Mutational analysis of an antibody Fv designed against a Streptomyces SMI1/KNR4 family protein

The target was an SMI1/KNR4 family protein from Streptomyces, or possibly one domain of it. Its binding site combined strands and loops bearing acidic, polar and aromatic side chains.

Target sequence: MSNDVIAAWDRIESRMRLHPPAYPVPPGASDELIAEVEAEFGFLLPADLRTLWRRCGGPVGPLTPEGEVLLGVRQTLDTYHLLKHPGAWETKWIPFTADEPDDPFSGTFIDAVTGLIGSWNRQDFSQLYDVDSTLTGYLTEVADELR

Starting Fv: VH: DVQLQESGPSLVKPSQTLSLTCSVTGDSNPYSFYSWIRKFPGNRLEYMGFVDYEDDTFYNPSLKSRISITRDTSKNQYYLDLNSVTTEDTATYYCANGGLGYWGQGTLVTVSA VL: DIVLTQSPATLSVTPGNSVSLSCRASQSVRINLHWYQQKSHESPRLLIKYAKTLESGIPSRFSGSGSGTDFTLSINSVETEDFGMYFCQQSKKKNRTFGGGTKLEIK

A model of the two together, with the target as the first chain:
């Protein structure tokens, strides 16, 4: 659950502190910032994502040498607006990573209804997905790749 | 249904510019990206790049100095220009949508003196 | 660039039998792996998107599995129309890449 997210993140963070990435580990985001962004979304964001943001406000990464960057709290909102086009994006899909945070093209999202993970790409917006993965599952896979 | 059709020369001389057109019908999505892909003799596929709905592009780094992908939205047409071609550019050229779900029929371009 | 390695290069099968085709990525692409069929003188045809999702109009004898670096396309009870080339393609990066292909041929 939320503790599992923190445990998976701590594994990733420890490796990144030894080998700092282009976006080094930032402080956690304030509760006020998270609430402000949640209000702009207009619906409750996944608890695991909020837990991660309190630990690390982003951006941070790439999470692996060839991986994605974890978006900052406001970058998630900005990326959501970039992706939200009629007929192409489900309203409650929340992008939380991107290949490049300042010019996002592809990444990973979390479904705010189910807590499950999908992939997004601006070229096709096809996000049919393996419904077995969670935020903890995503972060665990990242941590395992860093081994 | 989205339909794509490539057109242009089938023979180009070395050092010239290869110019192809992709004509698109039936795409009602104003946010679509369009891509160019080529298939070499021997069945090797190479992604060449895309142009998006804001005229932003991506080019395969192996082609970056030679390639240009542009569009004319009034004609619903997308263009490939590949400069300074050699015989190694002989391939079947395809246009496709952003997700590569819809492809044109392909056009064989031979580069020969 | 993400390198996709397909094996085997050629697979001979008697119609009615089942086969599996392999695609291995040089780094994780999670579910961003797609399968295409290309018959002689035709354009590539999308079969499977995002590792497992069957494209509309594709027969249910086709299925995909895998995540990360190891992916499989399965064809249950191969039909004569299934012979041709099969390619995997990744969309994790802007620079999409394709595998070298597997030729499925009659035994």
């Amino acid at each position: 659950m939320s503790n599992d997210v923190i445990a998976a993140w701590d594994r990733i963070e420890s490796r990144m502190r030894l080998h700092p990435p282009a976006y080094p580990v930032p402080p956690g985001a304030s509760d006020e910032l998270i609430a402000e962004v949640e209000a702009e979304f207009g619906f409750l964001l996944p608890a695991d994502l909020r837990t991660l943001w309190r630990r690390c406000g982003g951006p941070v990464g790439p999470l692996t040498p060839e991986g994605e960057v974890l978006l900052g709290v406001r970058q998630t909102l900005d990326t959501y607006h970039l992706l939200k086009h009629p007929g192409a994006w489900e309203t409650k899909w929340i992008p939380f990573t991107a290949d490049e945070p300042d010019d996002p093209f592809s990444g990973t999202f979390i479904d705010a209804v189910t807590g499950l993970i999908g992939s997004w790409n601006r070229q096709d917006f096809s996000q049919l997905y393996d419904v077995d993965s969670t935020l903890t599952g995503y972060l665990t896979e990242v941590a395992d790749e860093l081994r | 249904d989205v339909q794509l059709q490539e057109s242009g020369p089938s023979l180009v001389k070395p050092s010239q510019t290869l110019s192809l057109t992709c004509s698109v019908t039936g795409d009602s999505n104003p946010y679509s990206f369009y891509s160019w892909i080529r298939k070499f003799p021997g069945n090797r596929l190479e992604y060449m790049g895309f142009v998006d709905y804001e005229d932003d592009t991506f080019y395969n780094p192996s082609l970056k100095s030679r390639i240009s992908i542009t569009r004319d939205t009034s004609k619903n047409q997308y263009y490939l220009d590949l400069n300074s071609v050699t015989t190694e550019d002989t391939a079947t050229y395809y246009c496709a949508n952003g997700g590569l779900g819809y492809w044109g029929q392909g056009t064989l371009v031979t580069v020969s003196a | 660039d993400i390198v996709l390695t397909q094996s085997p290069a050629t697979l001979s099968v008697t119609p009615g039998n089942s086969v599996s085709l392999s695609c291995r990525a040089s780094q994780s692409v999670r579910i961003n792996l797609h399968w295409y069929q290309q018959k002689s003188h035709e354009s590539p045809r999308l079969l499977i998107k995002y590792a497992k999702t069957l494209e509309s109009g594709i027969p249910s004898r086709f299925s995909g599995s895998g995540s990360g670096t190891d992916f499989t396309l399965s064809i249950n009870s191969v039909e004569t129309e299934d012979f041709g080339m099969y390619f995997c393609q990744q969309s994790k990066k802007k620079n999409r890449t394709f595998g070298g292909g597997t030729k499925l041929e009659i035994k």

Residues were numbered sequentially along each chain; binder residues carry the label VH or VL, and unlabelled residues belong to the target. All structures and changes in binding came from computation, not experiment.

In the starting model, VH contacted His85, Phe105, Arg122 and Gln123, while VL reached from Glu66 and Glu68 to Asn121 and Asp124. Each mutant was built from and compared with the reference, the best design up to that point.

1. VL T53S was predicted to be neutral. The threonine, in CDR-L2, had no stable contact with the target, and serine only grazed Leu128, against which VL Tyr50 now packed. The lost methyl group appeared to matter little, and the starting design remained the reference.

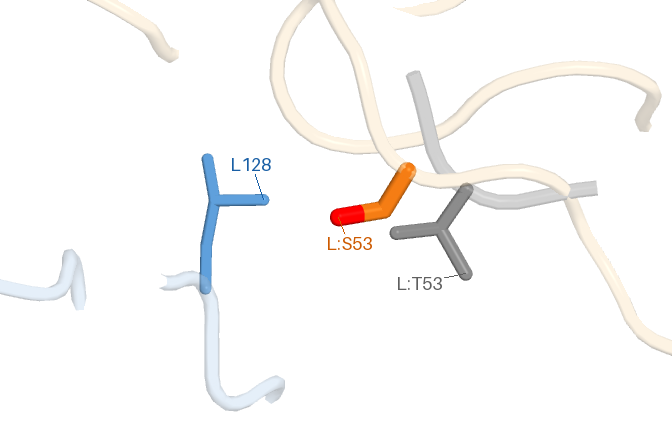
VL T53S near Leu128, with the old side chain in gray, the new one in orange and target residues in blue. Here and below, any dashes link polar atoms that lie close in one sampled model; some don't hold up in repeat predictions, and the text doesn't count them.

2. Together, VH F50L and VH G99L were predicted to be strongly deleterious. VH Phe50 had packed against Phe105 and Gln123, and VH Gly99 had lightly touched Gln123 and Asp124. The mutant could not be placed reliably, so lost aromatic packing and crowding by the leucine in CDR-H3 remained only possible causes.

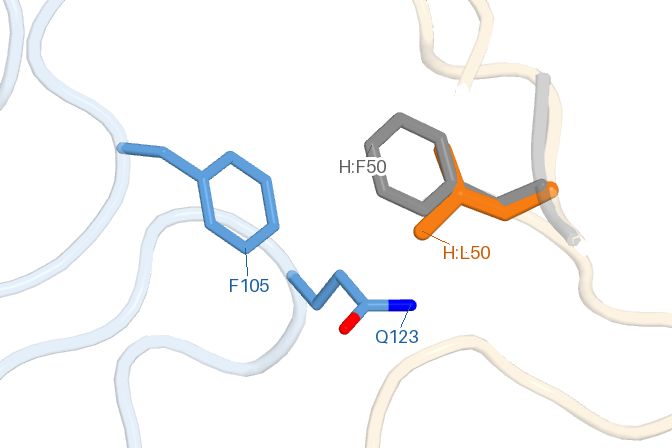
VH F50L with Phe105 and Gln123, the mutant overlaid on the earlier pose.

3. The combination of VL I31W and VL T53S was predicted to be neutral and was not kept. VL Ile31 had rested against Ser119 and Tyr129, whereas tryptophan lay against Ile117 and Tyr129. VL Ser53 brushed Tyr129, and VH Ser35 lost its hydrogen bond to Gln123. The large ring seemed to trade one packing arrangement for a comparable one.

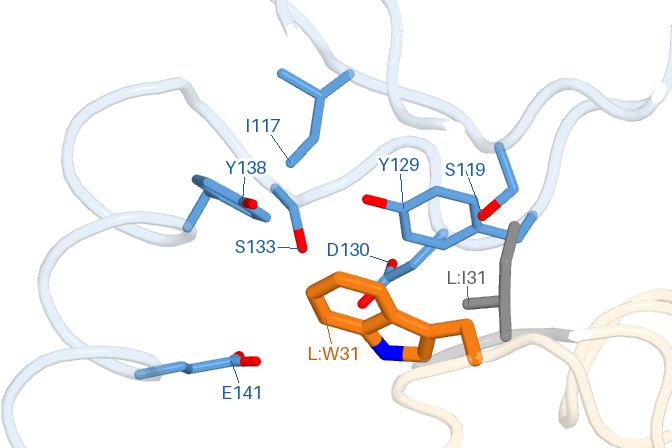
VL I31W among target residues including Ile117, Ser119 and Tyr129.

4. A deleterious effect was predicted for VH Y53T with VL S91Y. The threonine lost the hydrogen bond that VH Tyr53 had made to Arg122. VL Tyr91 packed against Asn121 and Gln123 in place of a backbone hydrogen bond to Asn121. VH also lost hydrogen bonds to Gln123 and some packing on Phe105, suggesting a shifted interface, although neither mutation was isolated.

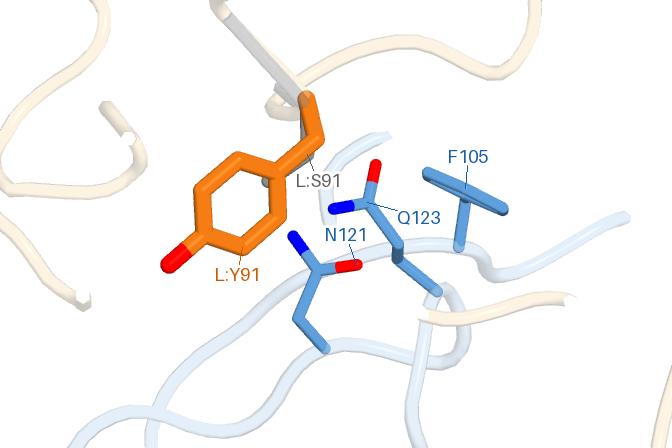
VL S91Y with Phe105, Asn121 and Gln123, the old binder overlaid on the new pose.

5. VL K92N with VL K94D was predicted to be strongly deleterious. VL Lys92 had contacted Glu68 and Ser106, and VL Lys94 had lain against Phe105. No reliable complex emerged, but removing positive charges and adding a carboxylate plausibly suited this acidic surface poorly.

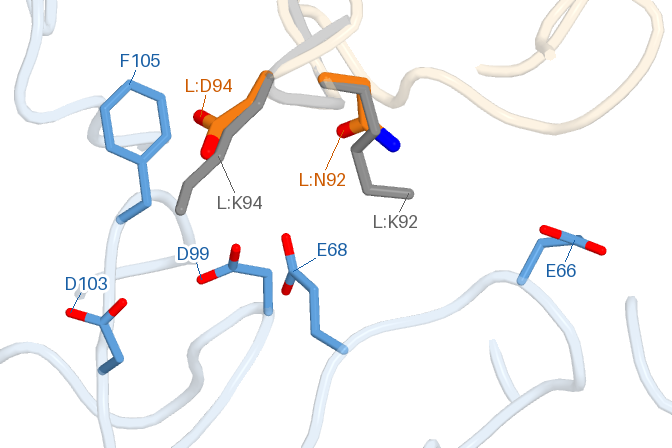
VL K92N and VL K94D overlaid on the earlier pose, with Glu66, Glu68, Asp99, Asp103 and Phe105.

6. Pairing VL I31F with VL N32T was predicted to be strongly deleterious. VL Ile31 had packed against Ser119 and Tyr129, and VL Asn32 had grazed Ser119; the mutant's binding mode was uncertain. Because tryptophan had been tolerated at VL position 31, losing the asparagine was the likelier cause, though its slight contact did not explain why.

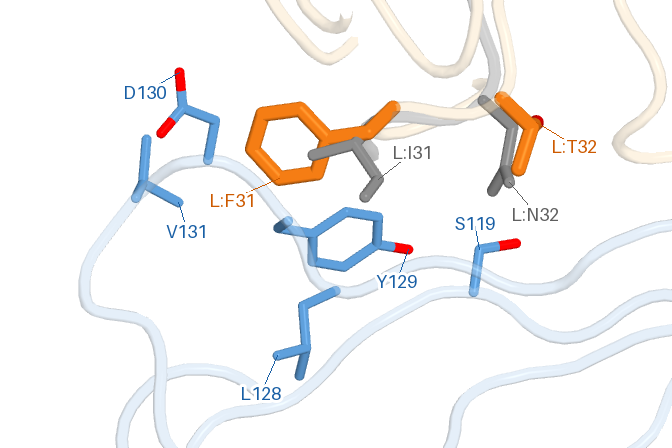
VL I31F and VL N32T near Ser119, Leu128 and Tyr129.

7. VH Y31W with VL R96L was predicted to be beneficial, and this mutant became the reference. Tryptophan kept the tyrosine's packing on His85 and extended it to Pro86 and Phe125. Leucine gave up the arginine's hydrogen bond to Gln123 and salt bridge with Asp124, and packed against Phe105. VL Asn32 and VL Ser91 gained hydrogen bonds to Asn121, while VH Ser35 and VH Tyr47 lost theirs to Gln123. Better coverage of nonpolar surface may have outweighed the polar losses, but neither mutation could be credited alone.

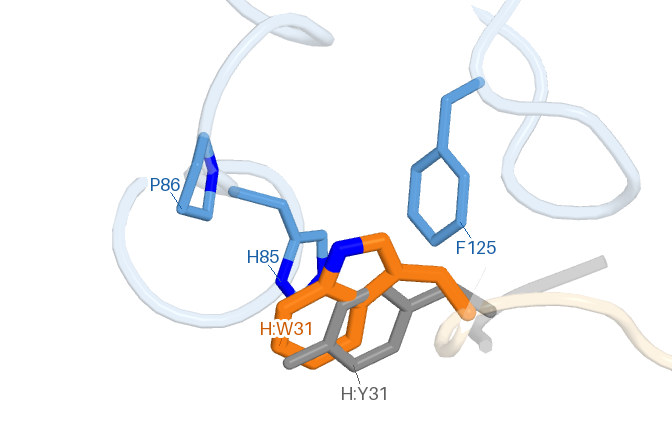
VH Y31W with His85, Pro86 and Phe125.

8. The single mutation VL K93R was predicted to be neutral, leaving the reference unchanged. Lysine had only brushed Asp99 and Phe105, whereas arginine packed against Asp99 and hydrogen-bonded to its backbone. VL Arg30 also gained a salt bridge with Glu68. These additions brought no evident advantage.

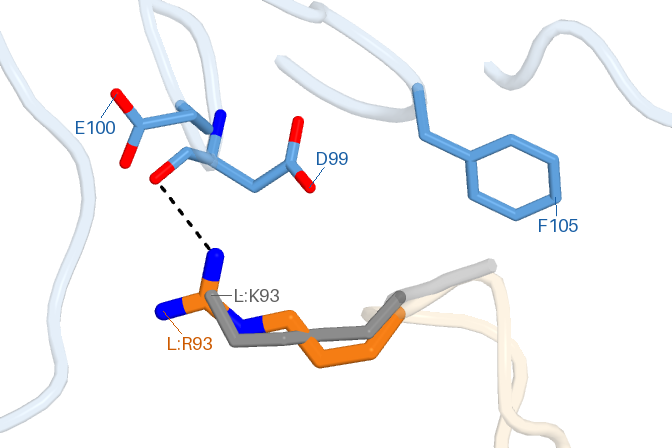
VL K93R with Asp99, Glu100 and Phe105.

9. VL R30G was predicted to be beneficial and was carried forward. In the reference, the arginine had packed against Thr108 and hydrogen-bonded to Ser119; glycine merely grazed Glu66. However, VL Ser28 gained packing on Pro65 and a hydrogen bond to Glu66, and VL Lys49 formed a salt bridge with Asp124. Removing the long side chain may have let CDR-L1 settle more favorably, despite the loss of other contacts with Glu66 and Ser119.

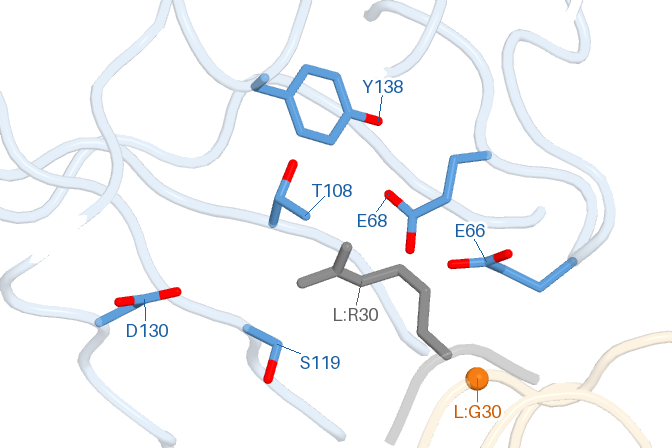
VL R30G among target residues including Glu66, Thr108 and Ser119.

10. Combined, VH F33A and VH G99L were predicted to be deleterious. Alanine lost the phenylalanine's packing against Arg122 and Phe125. Leucine touched Asp124 but lacked the glycine's backbone hydrogen bonds to Gln123, and the VL Lys49 salt bridge disappeared. Either mutation could have accounted for the decline.

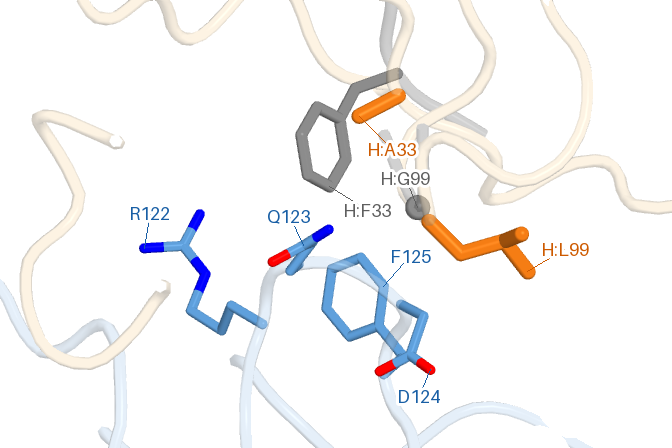
VH G99L and VH F33A with Arg122, Gln123, Asp124 and Phe125.

11. For VL S28Y with VL S91T, the predicted effect was deleterious. VL Tyr28 scarcely touched Glu66, losing the serine's hydrogen bond there and its packing on Pro65. VL Thr91 still bonded to Asn121 but no longer packed against Gln123, whose bonding to CDR-H3 shifted from VH Gly99 to VH Gly98. One or both positions probably favored the smaller serine.

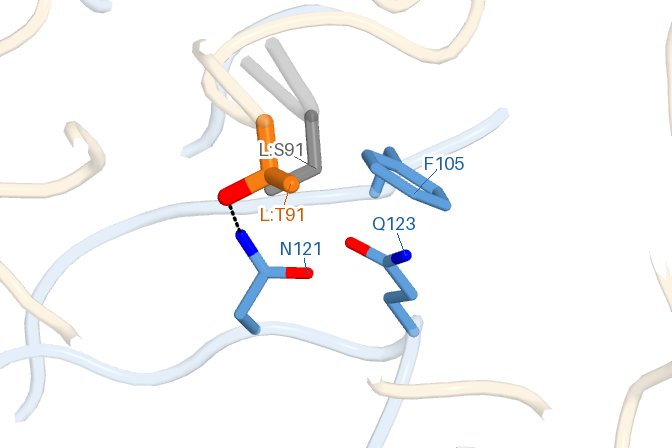
VL S91T with Phe105, Asn121 and Gln123.

12. VH G99F with VL S28G was predicted to be deleterious. Phenylalanine preserved the backbone hydrogen bonds to Gln123 and added packing against Gln123 and Asp124. VL Gly28 lost the serine's hold on Pro65 and Glu66, and VL Lys92 lost a hydrogen bond to Ser106. The contacts pointed toward the missing serine, although it was not tested separately.

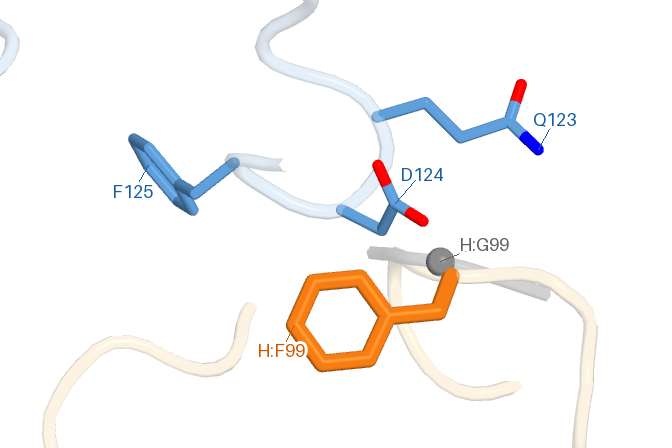
VH G99F with Gln123, Asp124 and Phe125.

13. A strongly deleterious effect was predicted for VL V29K with VL H34L. The valine had grazed Glu66, whereas lysine packed against Gly67 and formed a salt bridge with Glu141. Leucine lost the histidine's slight contact with Gln123. VL Ser28 no longer packed against Pro65 and Glu66, and VH Gly99 lost a hydrogen bond to Gln123, suggesting a displacement that the new contacts did not offset.

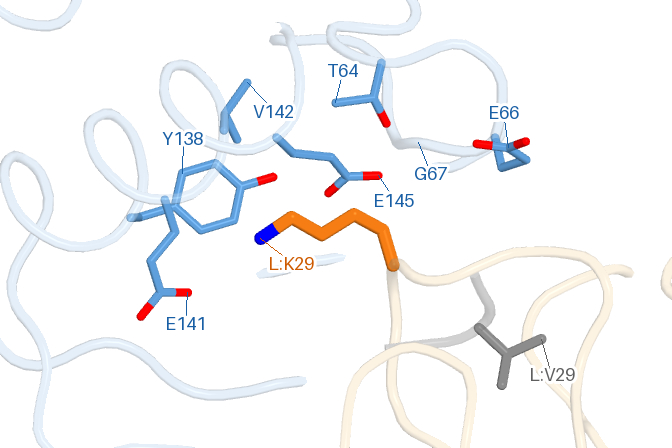
VL V29K near Glu66, Gly67 and Glu141, the old binder overlaid on the new pose.

14. VH Y34S with VL K93R was predicted to be beneficial, and both entered the reference. Neither residue at VH position 34 made stable target contact, while VL Arg93 again hydrogen-bonded to the Asp99 backbone. VH Phe33 gained packing on Phe105, although VH Asp52 lost a salt bridge with Arg122 and VH Gly99 a hydrogen bond to Gln123. Since VL K93R had been neutral in an earlier background, an indirect effect of VH Ser34 was plausible, but the contacts did not establish it.

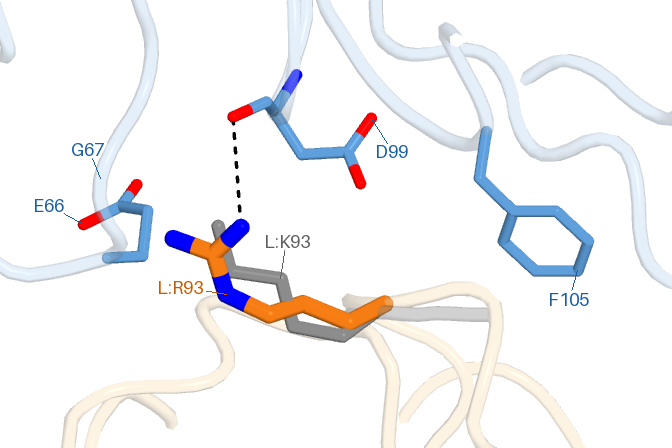
VL K93R with Glu66, Gly67, Asp99 and Phe105.

15. On its own, VL R93Q was predicted to be strongly deleterious. Glutamine lost the bond to the Asp99 backbone and only brushed Phe105. VL Lys92 lost a hydrogen bond to Ser106, and VH Phe33 left Phe125. Because lysine and arginine had both been tolerated here, positive charge near Asp99 appeared important.

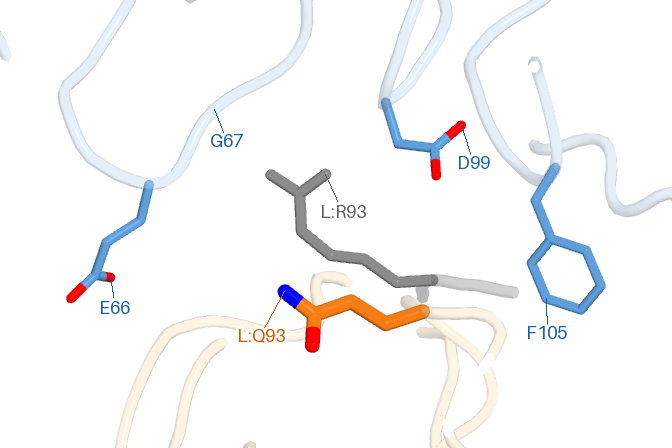
VL R93Q with Glu66, Gly67, Asp99 and Phe105.

Mutant 14 was the best design overall and was predicted to bind far better than the start. It carried VH Y31W, VH Y34S, VL R30G, VL K93R and VL R96L.

Final Fv: VH: DVQLQESGPSLVKPSQTLSLTCSVTGDSNPWSFSSWIRKFPGNRLEYMGFVDYEDDTFYNPSLKSRISITRDTSKNQYYLDLNSVTTEDTATYYCANGGLGYWGQGTLVTVSA VL: DIVLTQSPATLSVTPGNSVSLSCRASQSVGINLHWYQQKSHESPRLLIKYAKTLESGIPSRFSGSGSGTDFTLSINSVETEDFGMYFCQQSKRKNLTFGGGTKLEIK

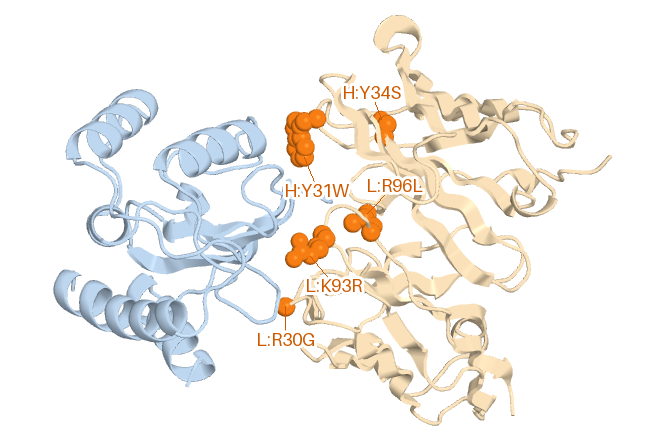
The final complex, with the target in pale blue, the binder in pale orange and side chains differing from the start as orange spheres.

Overall, the predictions favored nonpolar coverage of the target's rings beside a positively charged CDR-L3. Aromatic VH Trp31 and VH Phe33 together covered His85, Phe105 and Phe125, with VL Leu96 also on Phe105. VL Lys92, VL Arg93 and VL Lys94 met Glu68, the Asp99 backbone and Asp103, respectively. Compact residues supplied hydrogen bonds: VL Ser28 to Glu66, VL Asn32 and VL Ser91 to Asn121, and the VH Gly99 backbone to Gln123. VL Tyr50 bonded to Asp124 and Ser126, and glycine was preferred to arginine at VL position 30.

The change most clearly disfavored was removing positive charge from VL positions 92 to 94. Double mutants also argued, less directly, against replacing VL Ser28, VL Asn32 or VL Ser91, shrinking VH Phe33 or VH Phe50, enlarging VH Gly99, and combining VL V29K with VL H34L.